The target is the vesicle transport v-SNARE N-terminal domain-containing protein from Magnoliopsida.

Target sequence: MEQKKQRISEIKTGLDEAEALIRKMDLEARSLQPSVKAILLAKLREYKSDLNNLKSESKRISSAKVGQAARDELLESGMADTLMVRCQYSIFSS

Starting minibinder sequence: QPLSVRELRRLFRRWKRRNAGEEEEEEEGEEGEEESRARRRPPLMSLRLAAIRPALRALDTGDDDDADEAIRLLKETARVA

All structures and effects described here are predictions from a structural model, and none has been verified by experiment.

What happens when the binder receives A55->R in its second helix and K75->S in its third? Predicted affinity decreases relative to the starting design, which is the baseline until a step improves on it. One substitution adds a long, positive side chain and the other removes one. Neither design can be placed reliably on the target, so no contact explains the result.

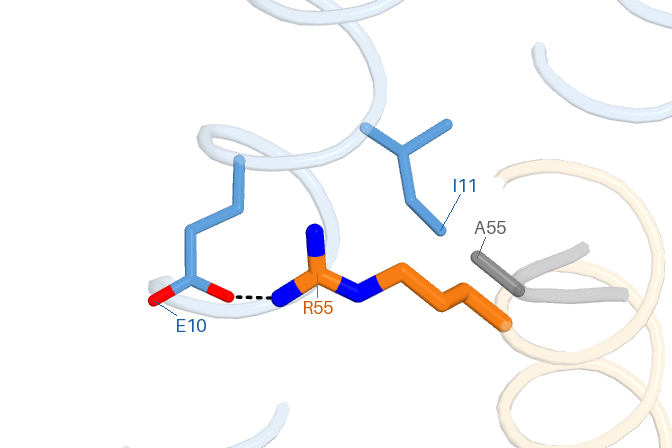
Close-up of A55->R, with the old side chain in gray, the new one in orange, and target residues E10 and I11 in blue. Only one of the repeated predictions is pictured each time, with dashes for its possible hydrogen bonds; some don't hold up in repeat predictions, and the text doesn't count them.

How does the binder fare with M45->Y and L59->I in helix 2, plus D68->E in helix 3? The predicted effect is negative. This step adds an aromatic ring, moves a hydrophobic branch closer to the backbone and lengthens an acidic side chain. The binding mode remains uncertain, and the three effects cannot be separated.

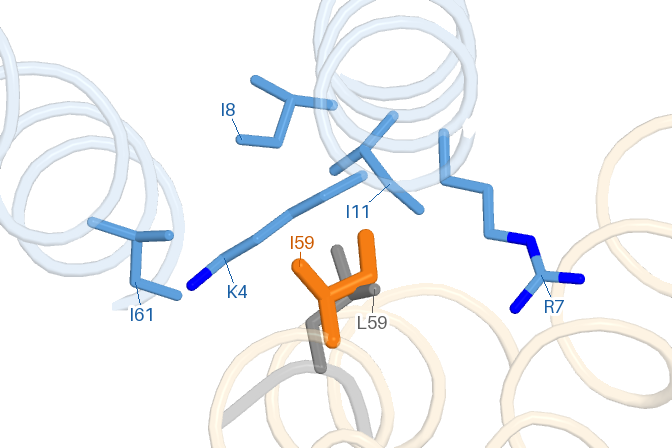
L59->I beside target residues K4, R7, I8, I11 and I61.

What does L49->R do in helix 2? Predicted affinity decreases. Arginine brings a charge that is costly to bury, but with no dependable model of either complex, it is unclear whether that matters here.

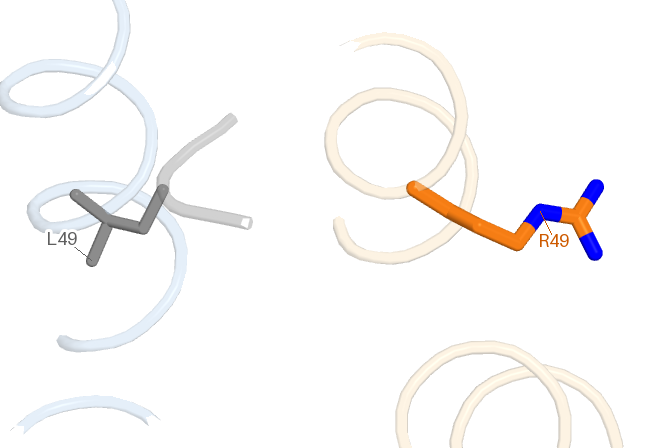
L49->R, with the old binder overlaid on the new pose and no target residue near enough to draw.

What comes of pairing L59->V in helix 2 with A67->V in helix 3? The pair has a negative predicted effect. One nonpolar side chain shrinks while another grows, and the binder still has no clear position from which to read a cause.

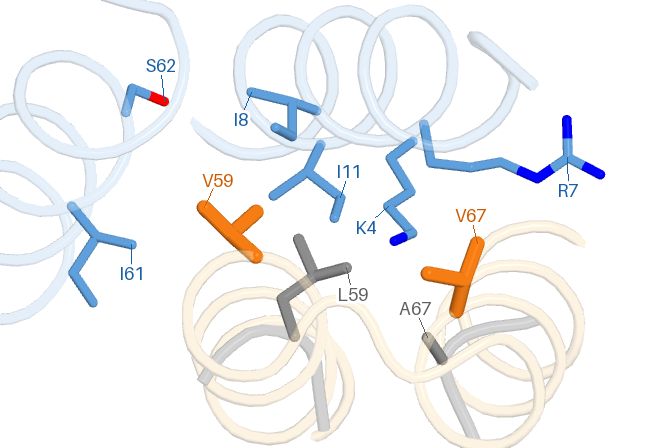
L59->V and A67->V near target residues including R7, I8, I11 and I61.

How do A55->M in helix 2 and I71->L in helix 3 affect the design? They decrease predicted affinity. Both keep their positions hydrophobic, the first adding length and the second changing shape. Again, the complex is too uncertain to show why.

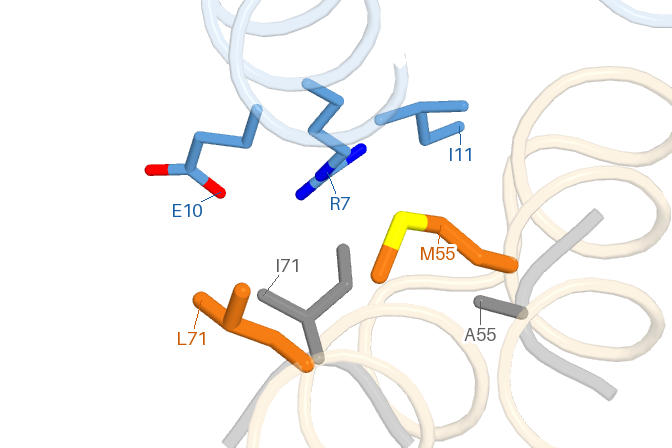
A55->M and I71->L with target residues R7, E10 and I11.

What if helix 2 takes an acidic residue through L59->E? The predicted effect is negative. Glutamate favors water or a polar partner where leucine favors a nonpolar surface, although there are no trustworthy contacts to tie this difference to the result.

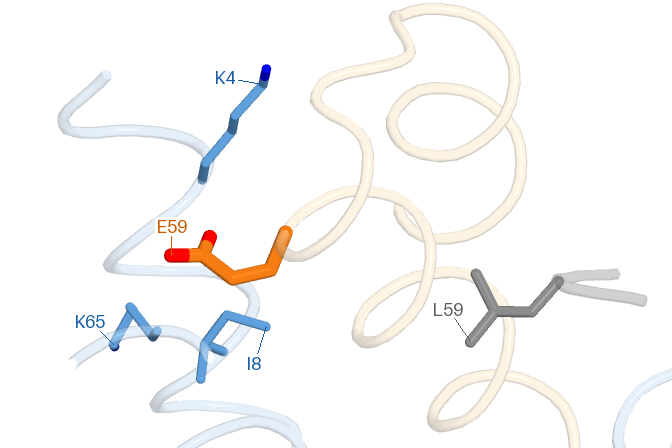
L59->E near target residues K4, I8 and K65, with the old binder overlaid on the new pose.

What follows from I52->W in helix 2 together with D64->E in helix 3? Predicted affinity decreases, leaving the starting design as the baseline. Tryptophan adds considerable bulk and glutamate extends an existing charge, but no well-defined complex emerges to explain the loss.

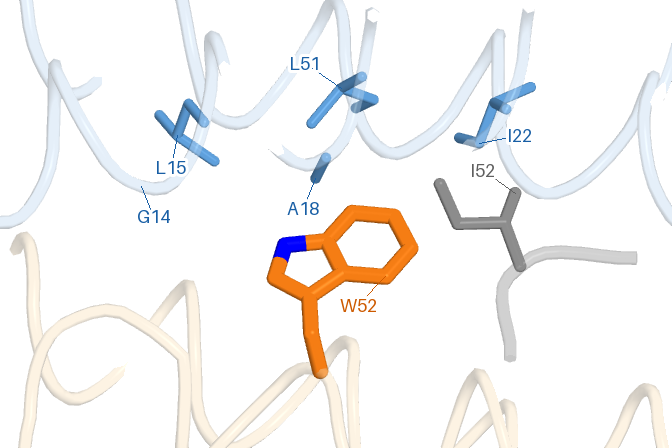
I52->W near target residues G14, L15, A18, I22 and L51, with the old binder overlaid on the new pose.

What does L59->V do on its own? Predicted affinity increases, and this design becomes the baseline. The binder now takes a well-defined position, with its V59 resting against the target's R7 and I8. A short, branched side chain plausibly fits beside I8 and the hydrocarbon stem of R7 better than the longer leucine or charged glutamate. The earlier design with both L59->V and A67->V fares worse than the start, which points to valine at binder position 67 as the liability in that pair.

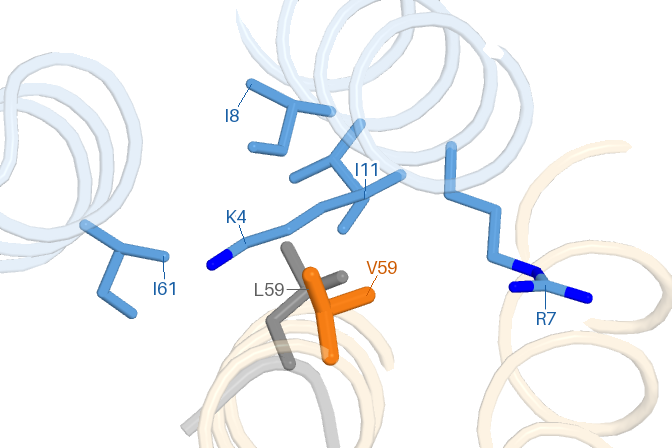
L59->V among target residues K4, R7, I8, I11 and I61, with the old binder overlaid on the new pose.

How does this baseline respond to R39->Y in helix 2 and L74->Y in helix 3? Predicted affinity decreases sharply, and the binding mode becomes uncertain again. In the baseline, binder R39 has no consistent partner on the target, while binder L74 lies against target G14. Glycine has no side chain and lets another helix come close, so a tyrosine ring may be too large for this spot. A contribution from R39->Y cannot be excluded.

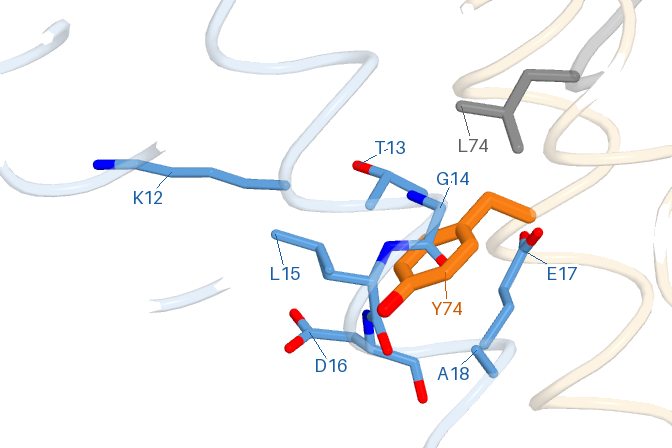
L74->Y beside target residues K12 through A18, with the variant overlaid on the baseline pose.

Does D60->E in helix 2 make a difference? Predicted affinity is essentially unchanged, so the baseline keeps D60. Both side chains touch target I61, but glutamate also comes close to the negatively charged target E57. The extra length preserves the packing, and any repulsion appears to cost little.

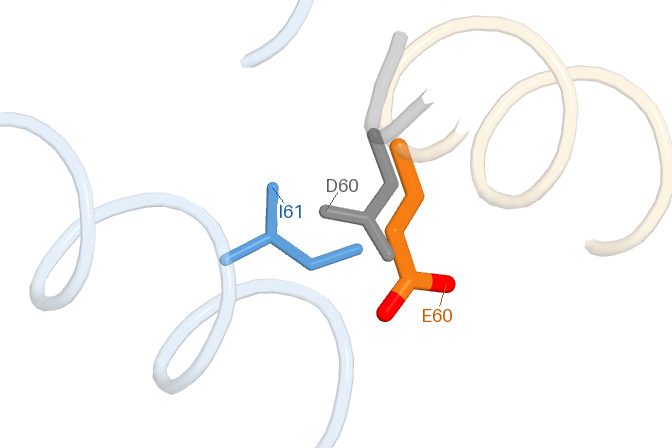
D60->E next to target residue I61.

What is the effect of L44->D, also in helix 2? The predicted effect is neutral, and the substitution is not kept. Binder L44 only grazes target L21, and aspartate makes no lasting contact. Elsewhere, binder M45 gains packing against target M25 while binder L49 loses it against target L54. Position 44 seems peripheral enough to tolerate very different chemistry.

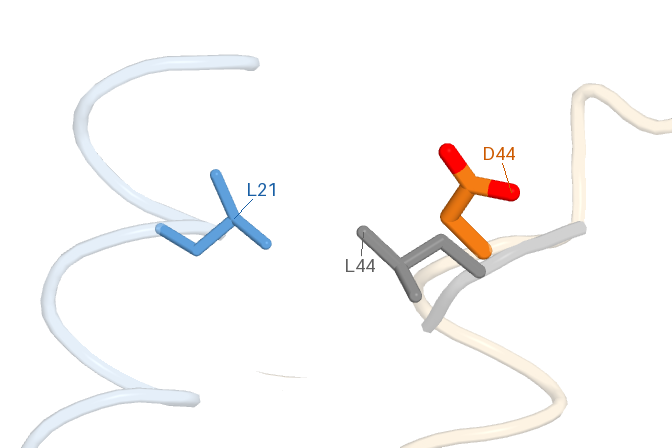
L44->D next to target residue L21.

What happens with D64->W in helix 3? Predicted affinity stays about level, and the baseline retains D64. The aspartate packs against target R7 and forms a salt bridge with it. Tryptophan instead lies against target Q3 and K4 and donates a hydrogen bond to Q3. The new interactions may roughly repay the loss of the charge pair.

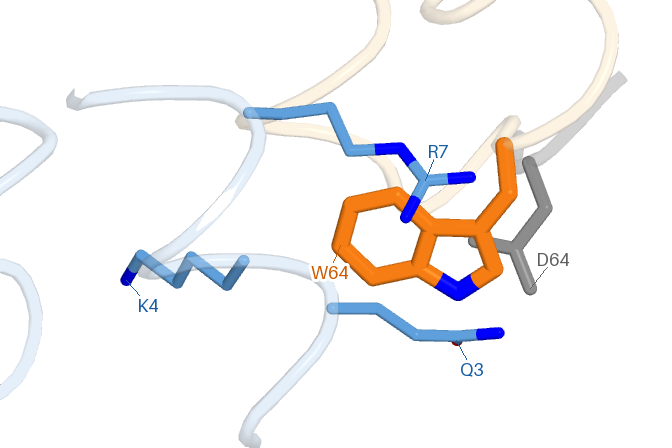
D64->W with target residues Q3, K4 and R7.

How do R53->H in helix 2 and A67->V in helix 3 work together? The predicted effect is strongly negative, and the binder no longer settles into a clear position. In the baseline, binder R53 packs against target L54 and forms a salt bridge with target E57, which a shorter, mostly neutral histidine is unlikely to maintain. Binder A67 just brushes target R7, and valine might crowd that region or disturb its own helix. The earlier evidence makes A67->V a suspect, but the share due to R53->H is unknown.

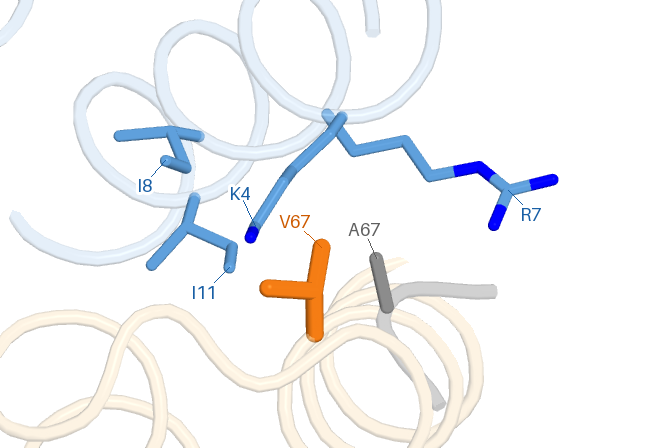
A67->V near target residues K4, R7, I8 and I11.

What results from E34->R, M45->L and R48->M, all along helix 2? Predicted affinity increases greatly, and all three enter the baseline. The binder shifts on the target. Its R34 reaches target L32, whereas E34 has no regular contact. Binder L45 keeps the methionine's contacts with target A18, L21, I22 and Y47 and adds M25, so leucine appears well suited to this hydrophobic patch. Binder M48 stays against target A18 and also touches E17, placing an uncharged side chain at the patch's edge.

In the shifted arrangement, binder R37 and R41 both form salt bridges with target E28, and R41 also packs against target M25. The gain may therefore come partly from residues that are themselves unchanged, and no single substitution can take the credit.

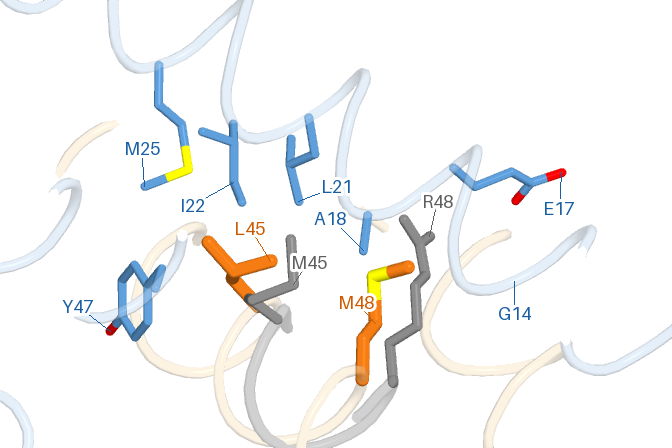
M45->L and R48->M with target residues including E17, A18, L21, I22, M25 and Y47.

What does P42->S do in helix 2? It causes a large decrease in predicted affinity, and the complex loses its definition. Binder P42 sits against target M25, and its backbone forms a hydrogen bond with target Y47. Serine could in principle make the same backbone bond, so proline's advantage probably lies in its nonpolar ring and the backbone shape it enforces.

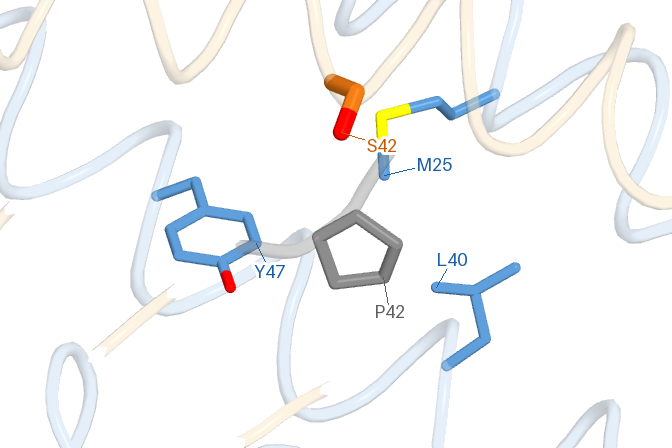
P42->S near target residues M25, L40 and Y47, with the variant overlaid on the baseline pose.

And if R41->H accompanies P42->S? The predicted effect is again strongly negative, with no reliable placement of the binder. In the baseline, binder R41 lies across target L21 and M25 and pairs with E28, though it also approaches the positive target K24. Since P42->S alone produces a large loss, this step says little about histidine at position 41.

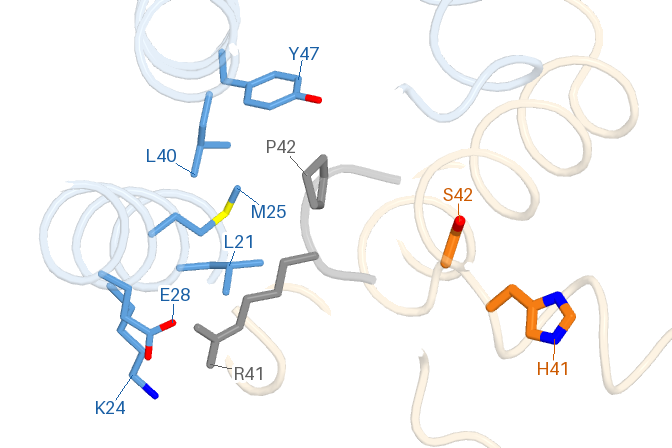
R41->H and P42->S near target residues including L21, K24, M25, E28 and Y47, with the variant overlaid on the baseline pose.

What if R41->H is paired with P54->N, farther along helix 2? Predicted affinity increases, and both substitutions are carried forward. Binder H41 keeps the packing against target L21 and M25, replaces the salt bridge to E28 with a hydrogen bond, and no longer sets a like charge beside K24. Relief of that repulsion may help. Binder position 54 has no persistent target contact before or after, but removing a proline could change the geometry of the helix, so either substitution may be responsible.

Other contacts rearrange too. Binder L56 gains packing against target L54, and binder D60 forms a salt bridge with target R60. Meanwhile, binder S46 loses its hydrogen bond to target Y47, binder I52 leaves target I11, and binder R53 loses its salt bridge with target E57.

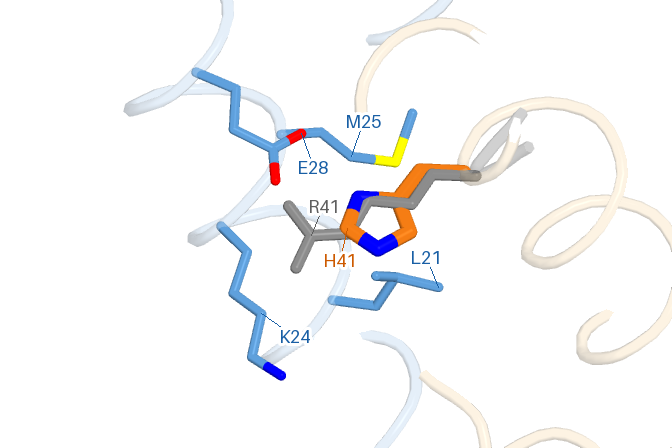
R41->H with target residues L21, K24, M25 and E28.

This last design is the best overall. It carries E34->R, R41->H, M45->L, R48->M, P54->N and L59->V, has a confidently modelled interface, and shows a large increase in predicted affinity over the start.

Final sequence: QPLSVRELRRLFRRWKRRNAGEEEEEEEGEEGERESRARRHPPLLSLMLAAIRNALRAVDTGDDDDADEAIRLLKETARVA

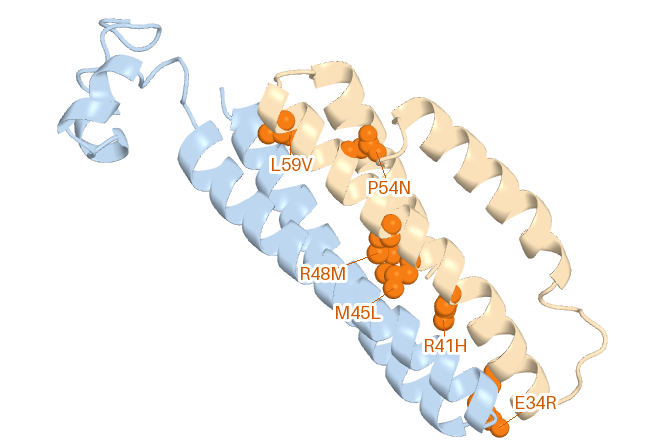
The whole final complex, with the target in pale blue, the binder in pale orange, and side chains that differ from the start as orange spheres.

Against this target, the predictions favor a binder that lays a strip of nonpolar side chains along the target's helices. Binder P42, L45 and M48 cover the patch formed by target A18, L21, I22, M25 and Y47. Binder L49, I52 and L56 gather around target L54, a compact V59 meets target R7 and I8, and binder I71 and L74 cover target I11 and G14. Single substitutions directly support proline at 42 and valine at 59, while the other preferences rest on combined substitutions or modelled contacts.

Around that strip, the predictions favor complementary polar groups: binder R37 and H41 toward target E28, binder D60 toward target R60, binder D64 and D68 toward target R7, and binder K75 toward target E10. Binder positions 44, 60 and 64 tolerate the substitutions tried, without predicted gain. The changes to avoid are serine at 42, arginine at 49, glutamate at 59 and valine at 67, and, less certainly, histidine at 53 and a bulky ring at 74.